The target is an SRPBCC family protein from Alphaproteobacteria.

Target sequence: MIDAVGHVEAAVSADMAWTLLGGFDNLPLWLPKIRKSILEDGGRLRRLALADGVTIIERLLSFDEQKRFYTYAYVSGPDPVEDYVGKVAVETSGPDSCIITWGSFFLPVGLSDLEATERYQGAYTSALRYVKTLLETNARKVPSQDFS

Starting nanobody, numbered sequentially along its chain: QVQLVESGGGSVQAGGSLRLSCAASGSTLETVMMGWFRQAPGKEREGVAALEVAGGSTYYADSVKGRFTVSLDNAKNTVYLQMNSLKPEDTALYYCAAKALNFRPDRPSGSYDYWGQGTQVTVSA

Predicted complex (target, then binder):
Amino acid sequence: MIDAVGHVEAAVSADMAWTLLGGFDNLPLWLPKIRKSILEDGGRLRRLALADGVTIIERLLSFDEQKRFYTYAYVSGPDPVEDYVGKVAVETSGPDSCIITWGSFFLPVGLSDLEATERYQGAYTSALRYVKTLLETNARKVPSQDFS
Amino acid sequence: QVQLVESGGGSVQAGGSLRLSCAASGSTLETVMMGWFRQAPGKEREGVAALEVAGGSTYYADSVKGRFTVSLDNAKNTVYLQMNSLKPEDTALYYCAAKALNFRPDRPSGSYDYWGQGTQVTVSA
Repeated sequence: MIDAVGHVEAAVSADMAWTLLGGFDNLPLWLPKIRKSILEDGGRLRRLALADGVTIIERLLSFDEQKRFYTYAYVSGPDPVEDYVGKVAVETSGPDSCIITWGSFFLPVGLSDLEATERYQGAYTSALRYVKTLLETNARKVPSQDFS
Repeated sequence: QVQLVESGGGSVQAGGSLRLSCAASGSTLETVMMGWFRQAPGKEREGVAALEVAGGSTYYADSVKGRFTVSLDNAKNTVYLQMNSLKPEDTALYYCAAKALNFRPDRPSGSYDYWGQGTQVTVSA
């Protein structure tokens, strides 16, 4: 069993980041390799279609709107993992700043612990750098005068 | 925050059995692993048994394989350690521990986050 974790600090509020990241079917909005997400089983499953025709199925395990996190299991797909639990989280670091975290805990299949850790930590970190750019670019378009 | 409370420790003769319980409460939704550890006087704390919460996979130290069984009752948020064929070498303070997916930037990954106070197991010859 290994952990793989990526994080980024973004110059936007936790609520703004959570609006993008907090929807279980929102992956296509912030993870370009996912072309489509369809909720099934009353919203407990997400069926993900990748650009290359691969299908991934993931199950929602927990969701906390107030603490801004959700956890999920990997049900089916090409990833070399067993007993996978992932987490997406947003934590405030100030009124206009937050820390975004994406990580997982799993048993690697056919990879060493080091290979799996580097692969998945690298993938999460890369995705979150894109999320940071996306959020900070959008925040610059509409400044608010109501709280100044 | 997860609180862990162990129970079921005590004294038993060699060859006997005990069942330890660990009741988990608080913010348990992020918990991915629960485990049992033990520490004998003058020795380092060692892992005994562990259970992966989502898939139910179990892991055991070689010294307890075939004698100890870890299990989870999800409805009660309680993990158990059934200890059979107990030996004097099993005498120790037994701790329950839980690992959460806690992705705080200032925390080391891979460690158990929450620990109980321990319950004593004493096995007489």

All structures and binding effects described here were computed, and none was measured in a laboratory.

The first mutant, Phe103Lys, replaced a ring in the nanobody's CDR3 loop that lay against the target's Val5, Lys87, Thr101, Gly103 and Ser104. The result was a predicted loss. No reliable binding pose emerged, perhaps because lysine could not cover that surface as a ring does and brought a positive charge toward Lys87.

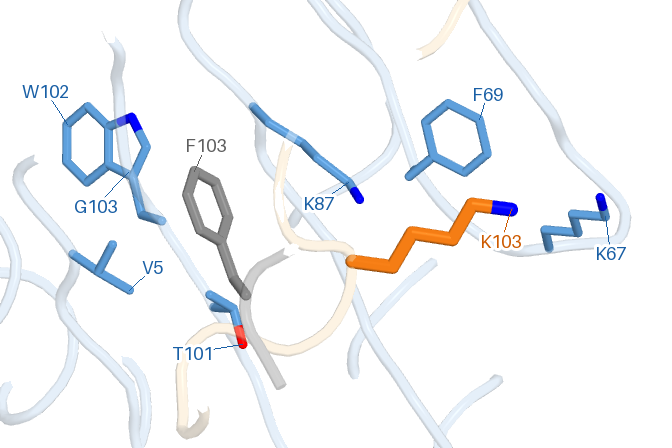
Phe103Lys overlaid on the earlier pose near target Val5, Lys87, Thr101 and Gly103, with the old side chain gray, the new one orange and target residues blue. Here and below, any dashes link polar atoms that lie close in one sampled model; the text follows the consensus of the predictions, so the two can differ.

Lys99Arg, also in CDR3, changed a lysine that formed a salt bridge with the target's Asp3 and rested against its Phe105. The calculation disfavored it and could not place the nanobody with confidence. Arginine kept the charge, so its bulkier tip may have been the difficulty.

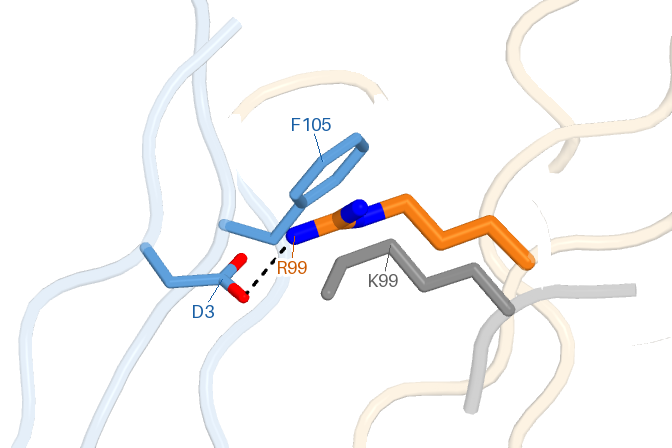
Lys99Arg beside target Asp3 and Phe105.

Pro105Arg replaced a CDR3 proline that leaned on the target's His7. Predicted binding was essentially unchanged. Arginine only grazed His7, suggesting that this contact mattered little, and the starting sequence remained the working design.

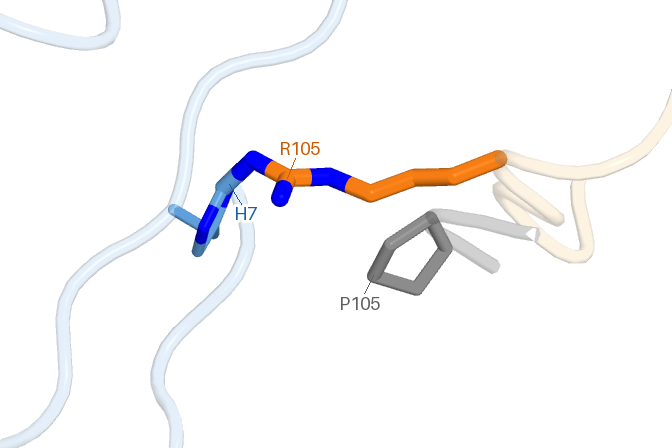
Pro105Arg near target His7, with the old binder overlaid on the new pose.

In CDR2, Gly55Gln added a side chain where the nanobody had scarcely reached the target's Asp83. This brought a large predicted gain and became the working design. Glutamine settled against Asp83, and the nanobody's Tyr59 gained a hydrogen bond to the same residue. Its Ala54 and Leu101 also met the target's Leu61 and Gly86, respectively. Filling the gap probably helped seat the surrounding loops.

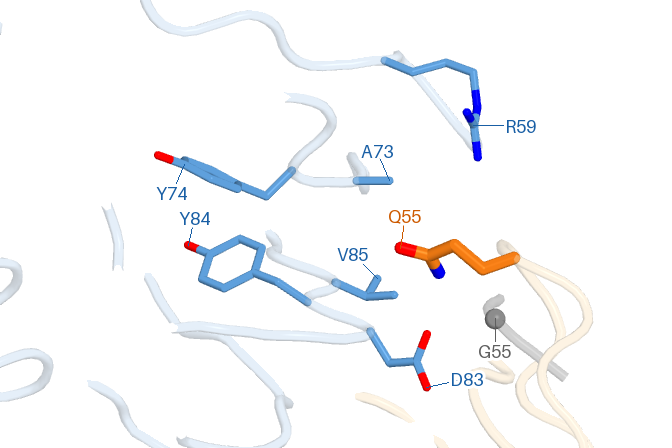
Gly55Gln with target Asp83, Tyr84, Val85 and nearby residues.

Lys99Tyr put an aromatic ring in place of the lysine touching the target's Asp3 and Phe105. The mutant was expected to be a much weaker binder. It had no dependable pose, plausibly because tyrosine both removed the charge and added rigid bulk.

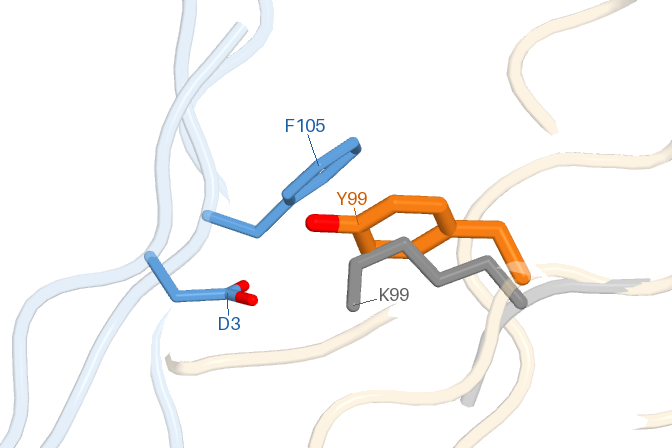
Lys99Tyr overlaid on the earlier pose beside target Asp3 and Phe105.

Met33Arg changed a CDR1 residue that contacted the target's Met1 and Phe105. The calculation favored it, and it joined Gln55 in the working design. Arginine kept only the Phe105 contact, but a close approach between two negative charges, the nanobody's Glu52 and the target's Asp83, disappeared. Relief of that repulsion may explain the gain.

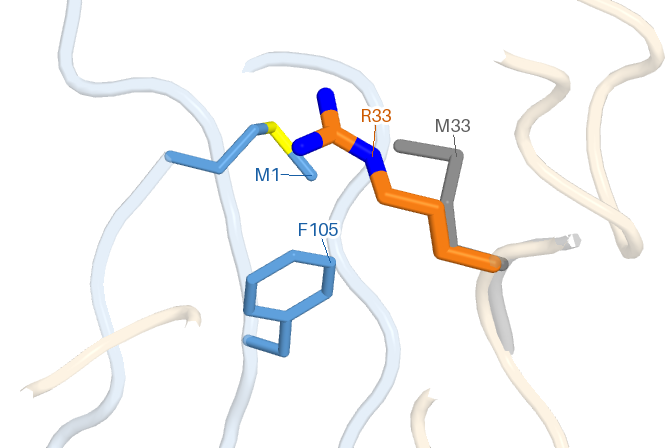
Met33Arg next to target Met1 and Phe105.

Next came Glu52Met, at the CDR2 glutamate that still lay against the target's Asp83. The predicted gain was large, and the replacement was kept. Methionine touched the target's Met1, Val85 and Phe105 as well as Asp83, and a flexible, nonpolar chain likely suited this greasy patch better than an acid. The nanobody's Leu101 and Phe103 also reached target Thr71 and Asp3, respectively, although its Val32 left Phe105.

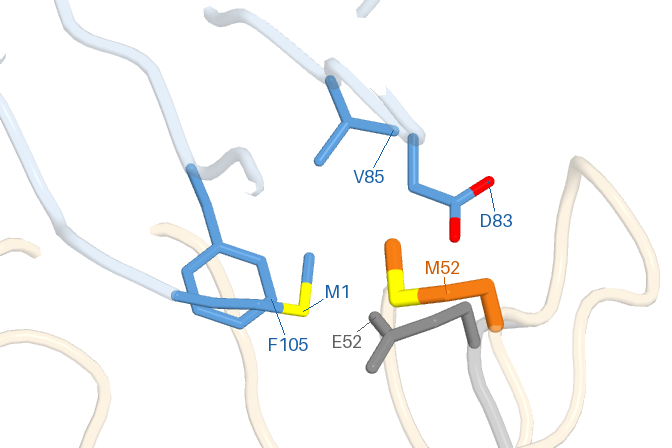
Glu52Met among target Met1, Asp83, Val85 and Phe105.

Leu101Val shortened a CDR3 residue that spanned the target's Thr71, Val85, Gly86 and Lys87, with a backbone hydrogen bond to Lys87. A predicted loss followed. Valine kept the hydrogen bond but lost Thr71 and Gly86, while the nanobody's Met52 came away from Val85. Leucine's extra reach appeared to matter.

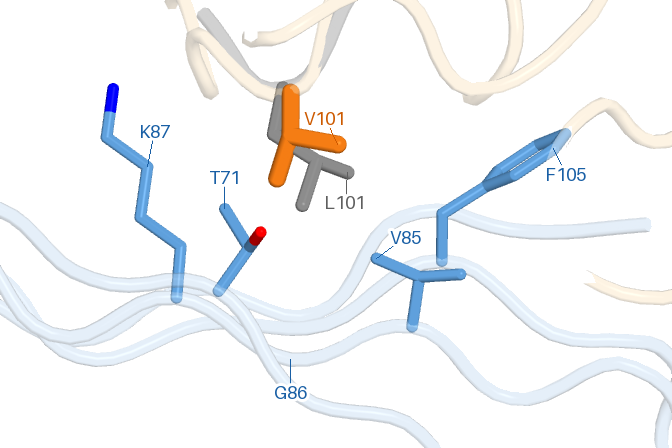
Leu101Val against target Thr71, Val85, Gly86 and Lys87.

Val32Thr swapped a methyl for a hydroxyl on a CDR1 side chain resting against the target's Val85. It was disfavored by the calculation. Threonine made the same contact, so the contacts alone offered no explanation, though a polar group may be less welcome beside valine.

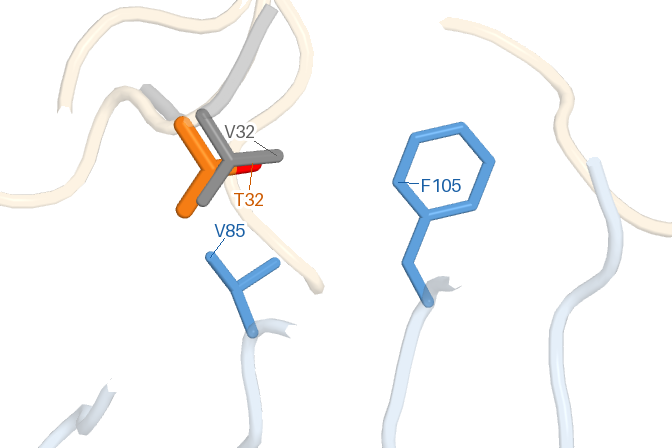
Val32Thr near target Val85 and Phe105.

Ser111Asp altered a CDR3 serine that just brushed the target's Asp3. This mutant was expected to bind more weakly. Aspartate found no lasting partner, and the nanobody's Met52 lost touch with target Val85. Repulsion from Asp3 was a possible cause.

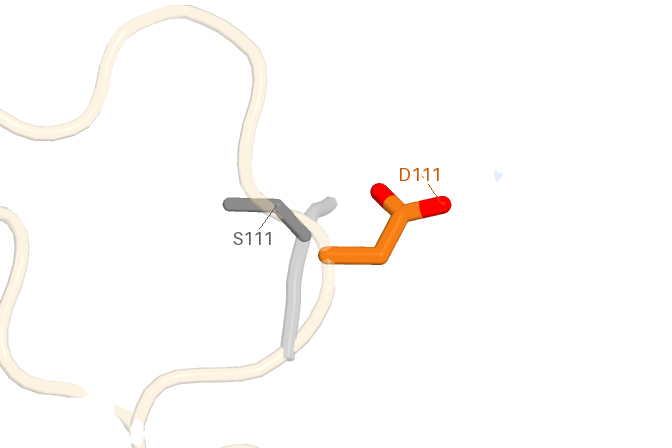
Ser111Asp, with no target residue close enough to draw.

In CDR1, Glu30Asn replaced an acid that lay on the target's Phe69 and paired with its Lys87. The calculation was indifferent, and the working design kept glutamate. Asparagine held on to Phe69 without the salt bridge, so that charge pair seemed dispensable.

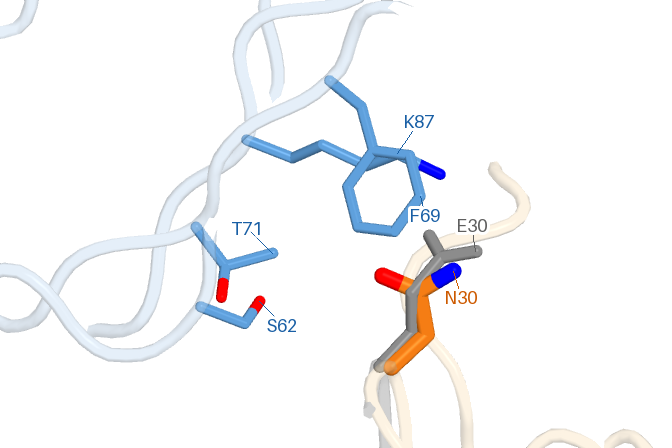
Glu30Asn beside target Phe69 and Lys87.

Lys99Ile tested a branched, nonpolar side chain at the position bridging to the target's Asp3 and touching its Phe105. The outcome was a predicted loss. Isoleucine retained Phe105 but could not form the salt bridge. The nanobody's Arg107 paired with Asp3 instead, apparently without making up the difference, and contacts shifted around its Met52, Leu101 and Phe103.

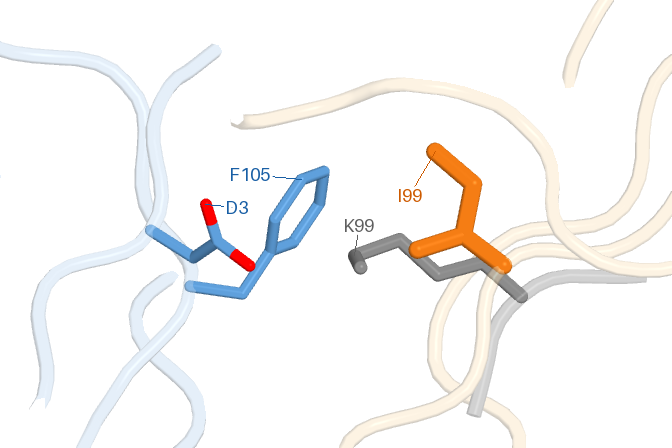
Lys99Ile near target Asp3 and Phe105.

Ser27Glu placed an acid in CDR1, where serine made only glancing contact with the target's Lys67. Predicted binding stayed about level, and the replacement was not kept. Glutamate did form a salt bridge with Lys67, but such pairs often contribute little when water competes for both charges.

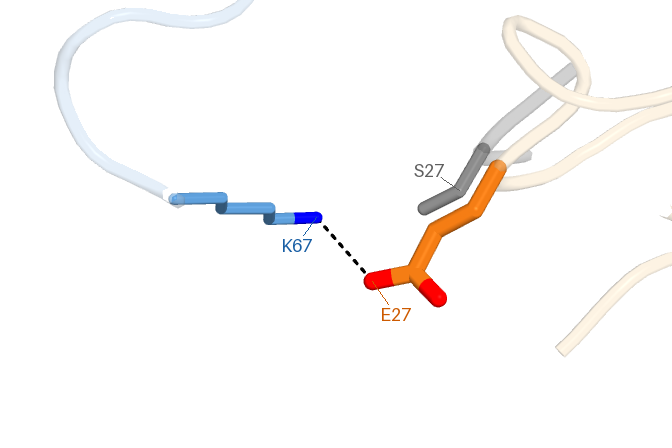
Ser27Glu and target Lys67.

Lys99Arg was then tried in the working design that carried Arg33, Met52 and Gln55, where lysine still touched the target's Asp3 and Phe105. Again the calculation disfavored it. This time arginine kept both contacts, but the nanobody's Met52 lost target Val85, its Phe103 lost Asp3, and its Ser109 lost a hydrogen bond to the Asp3 backbone. The larger tip seemed to disturb its neighbors.

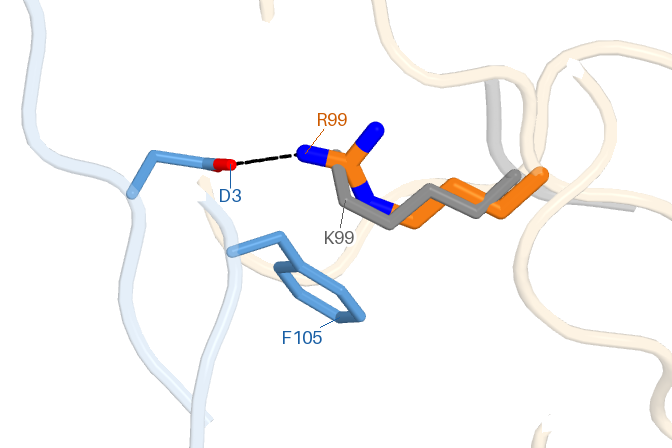
Lys99Arg with target Asp3 and Phe105.

Met52Pro put a small, rigid ring in place of the CDR2 methionine lying across the target's Met1, Asp83, Val85 and Phe105. The predicted loss was large. Proline touched only Asp83, and the nanobody shifted. Its Arg33 gained a salt bridge to Asp83, but its Glu30 left target Phe69 and Lys87, and its Val32 left Val85. Proline probably lacked the reach and may have distorted the backbone.

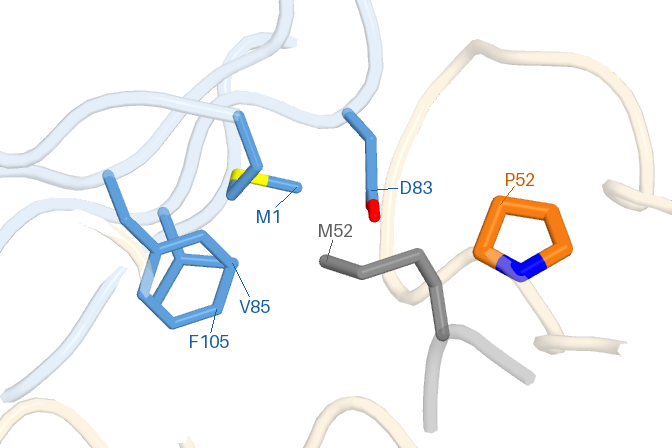
Met52Pro near target Met1, Asp83, Val85 and Phe105.

Met52Tyr offered the same target patch an aromatic ring instead of methionine. A much weaker binder was expected. Tyrosine reached Met1 and Phe105 but missed Asp83 and Val85, and the nanobody's Leu101 lost target Gly86. A stiff ring likely could not follow the surface as methionine did.

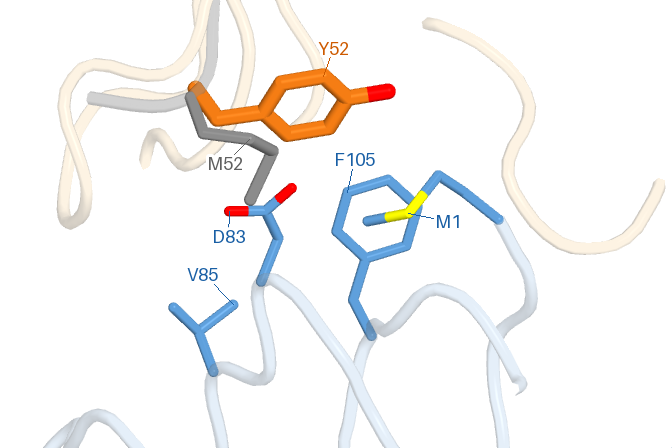
Met52Tyr near target Met1, Asp83, Val85 and Phe105.

The best design overall combined Met33Arg, Glu52Met and Gly55Gln. Its modelled interface was confident, and it was predicted to bind far more strongly than the starting nanobody.

Final sequence: QVQLVESGGGSVQAGGSLRLSCAASGSTLETVRMGWFRQAPGKEREGVAALMVAQGSTYYADSVKGRFTVSLDNAKNTVYLQMNSLKPEDTALYYCAAKALNFRPDRPSGSYDYWGQGTQVTVSA

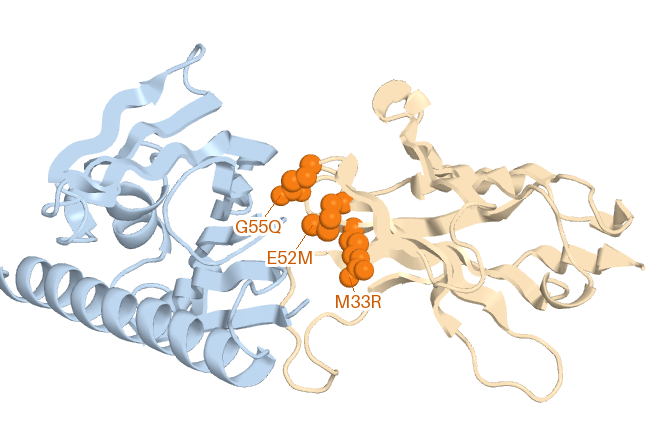
The final complex, with the target pale blue, the nanobody pale orange and the changed side chains as orange spheres.

The predictions favored a binder that covered the target's exposed strands with closely fitting side chains. Around target Val85 and Phe105, that meant a flexible methionine at binder position 52, a nonpolar valine at 32 and arginine at 33. The binder's Leu101 supplied the reach to target Thr71 and Gly86, and its Phe103 laid a ring across Val5, Lys87 and Gly103. Target Asp83 was well served by neutral polar partners: the binder's Gln55, Ser57 and Tyr59. At target Asp3, the binder's slender, positive Lys99 was preferred to arginine, isoleucine and tyrosine.

The calculations argued against acids near target Asp3 or Asp83, rigid rings at binder position 52, a shorter side chain at 101, a hydroxyl at 32 and lysine at 103. Making or breaking salt bridges from binder positions 27 and 30 had little predicted effect, as did replacing the proline at 105.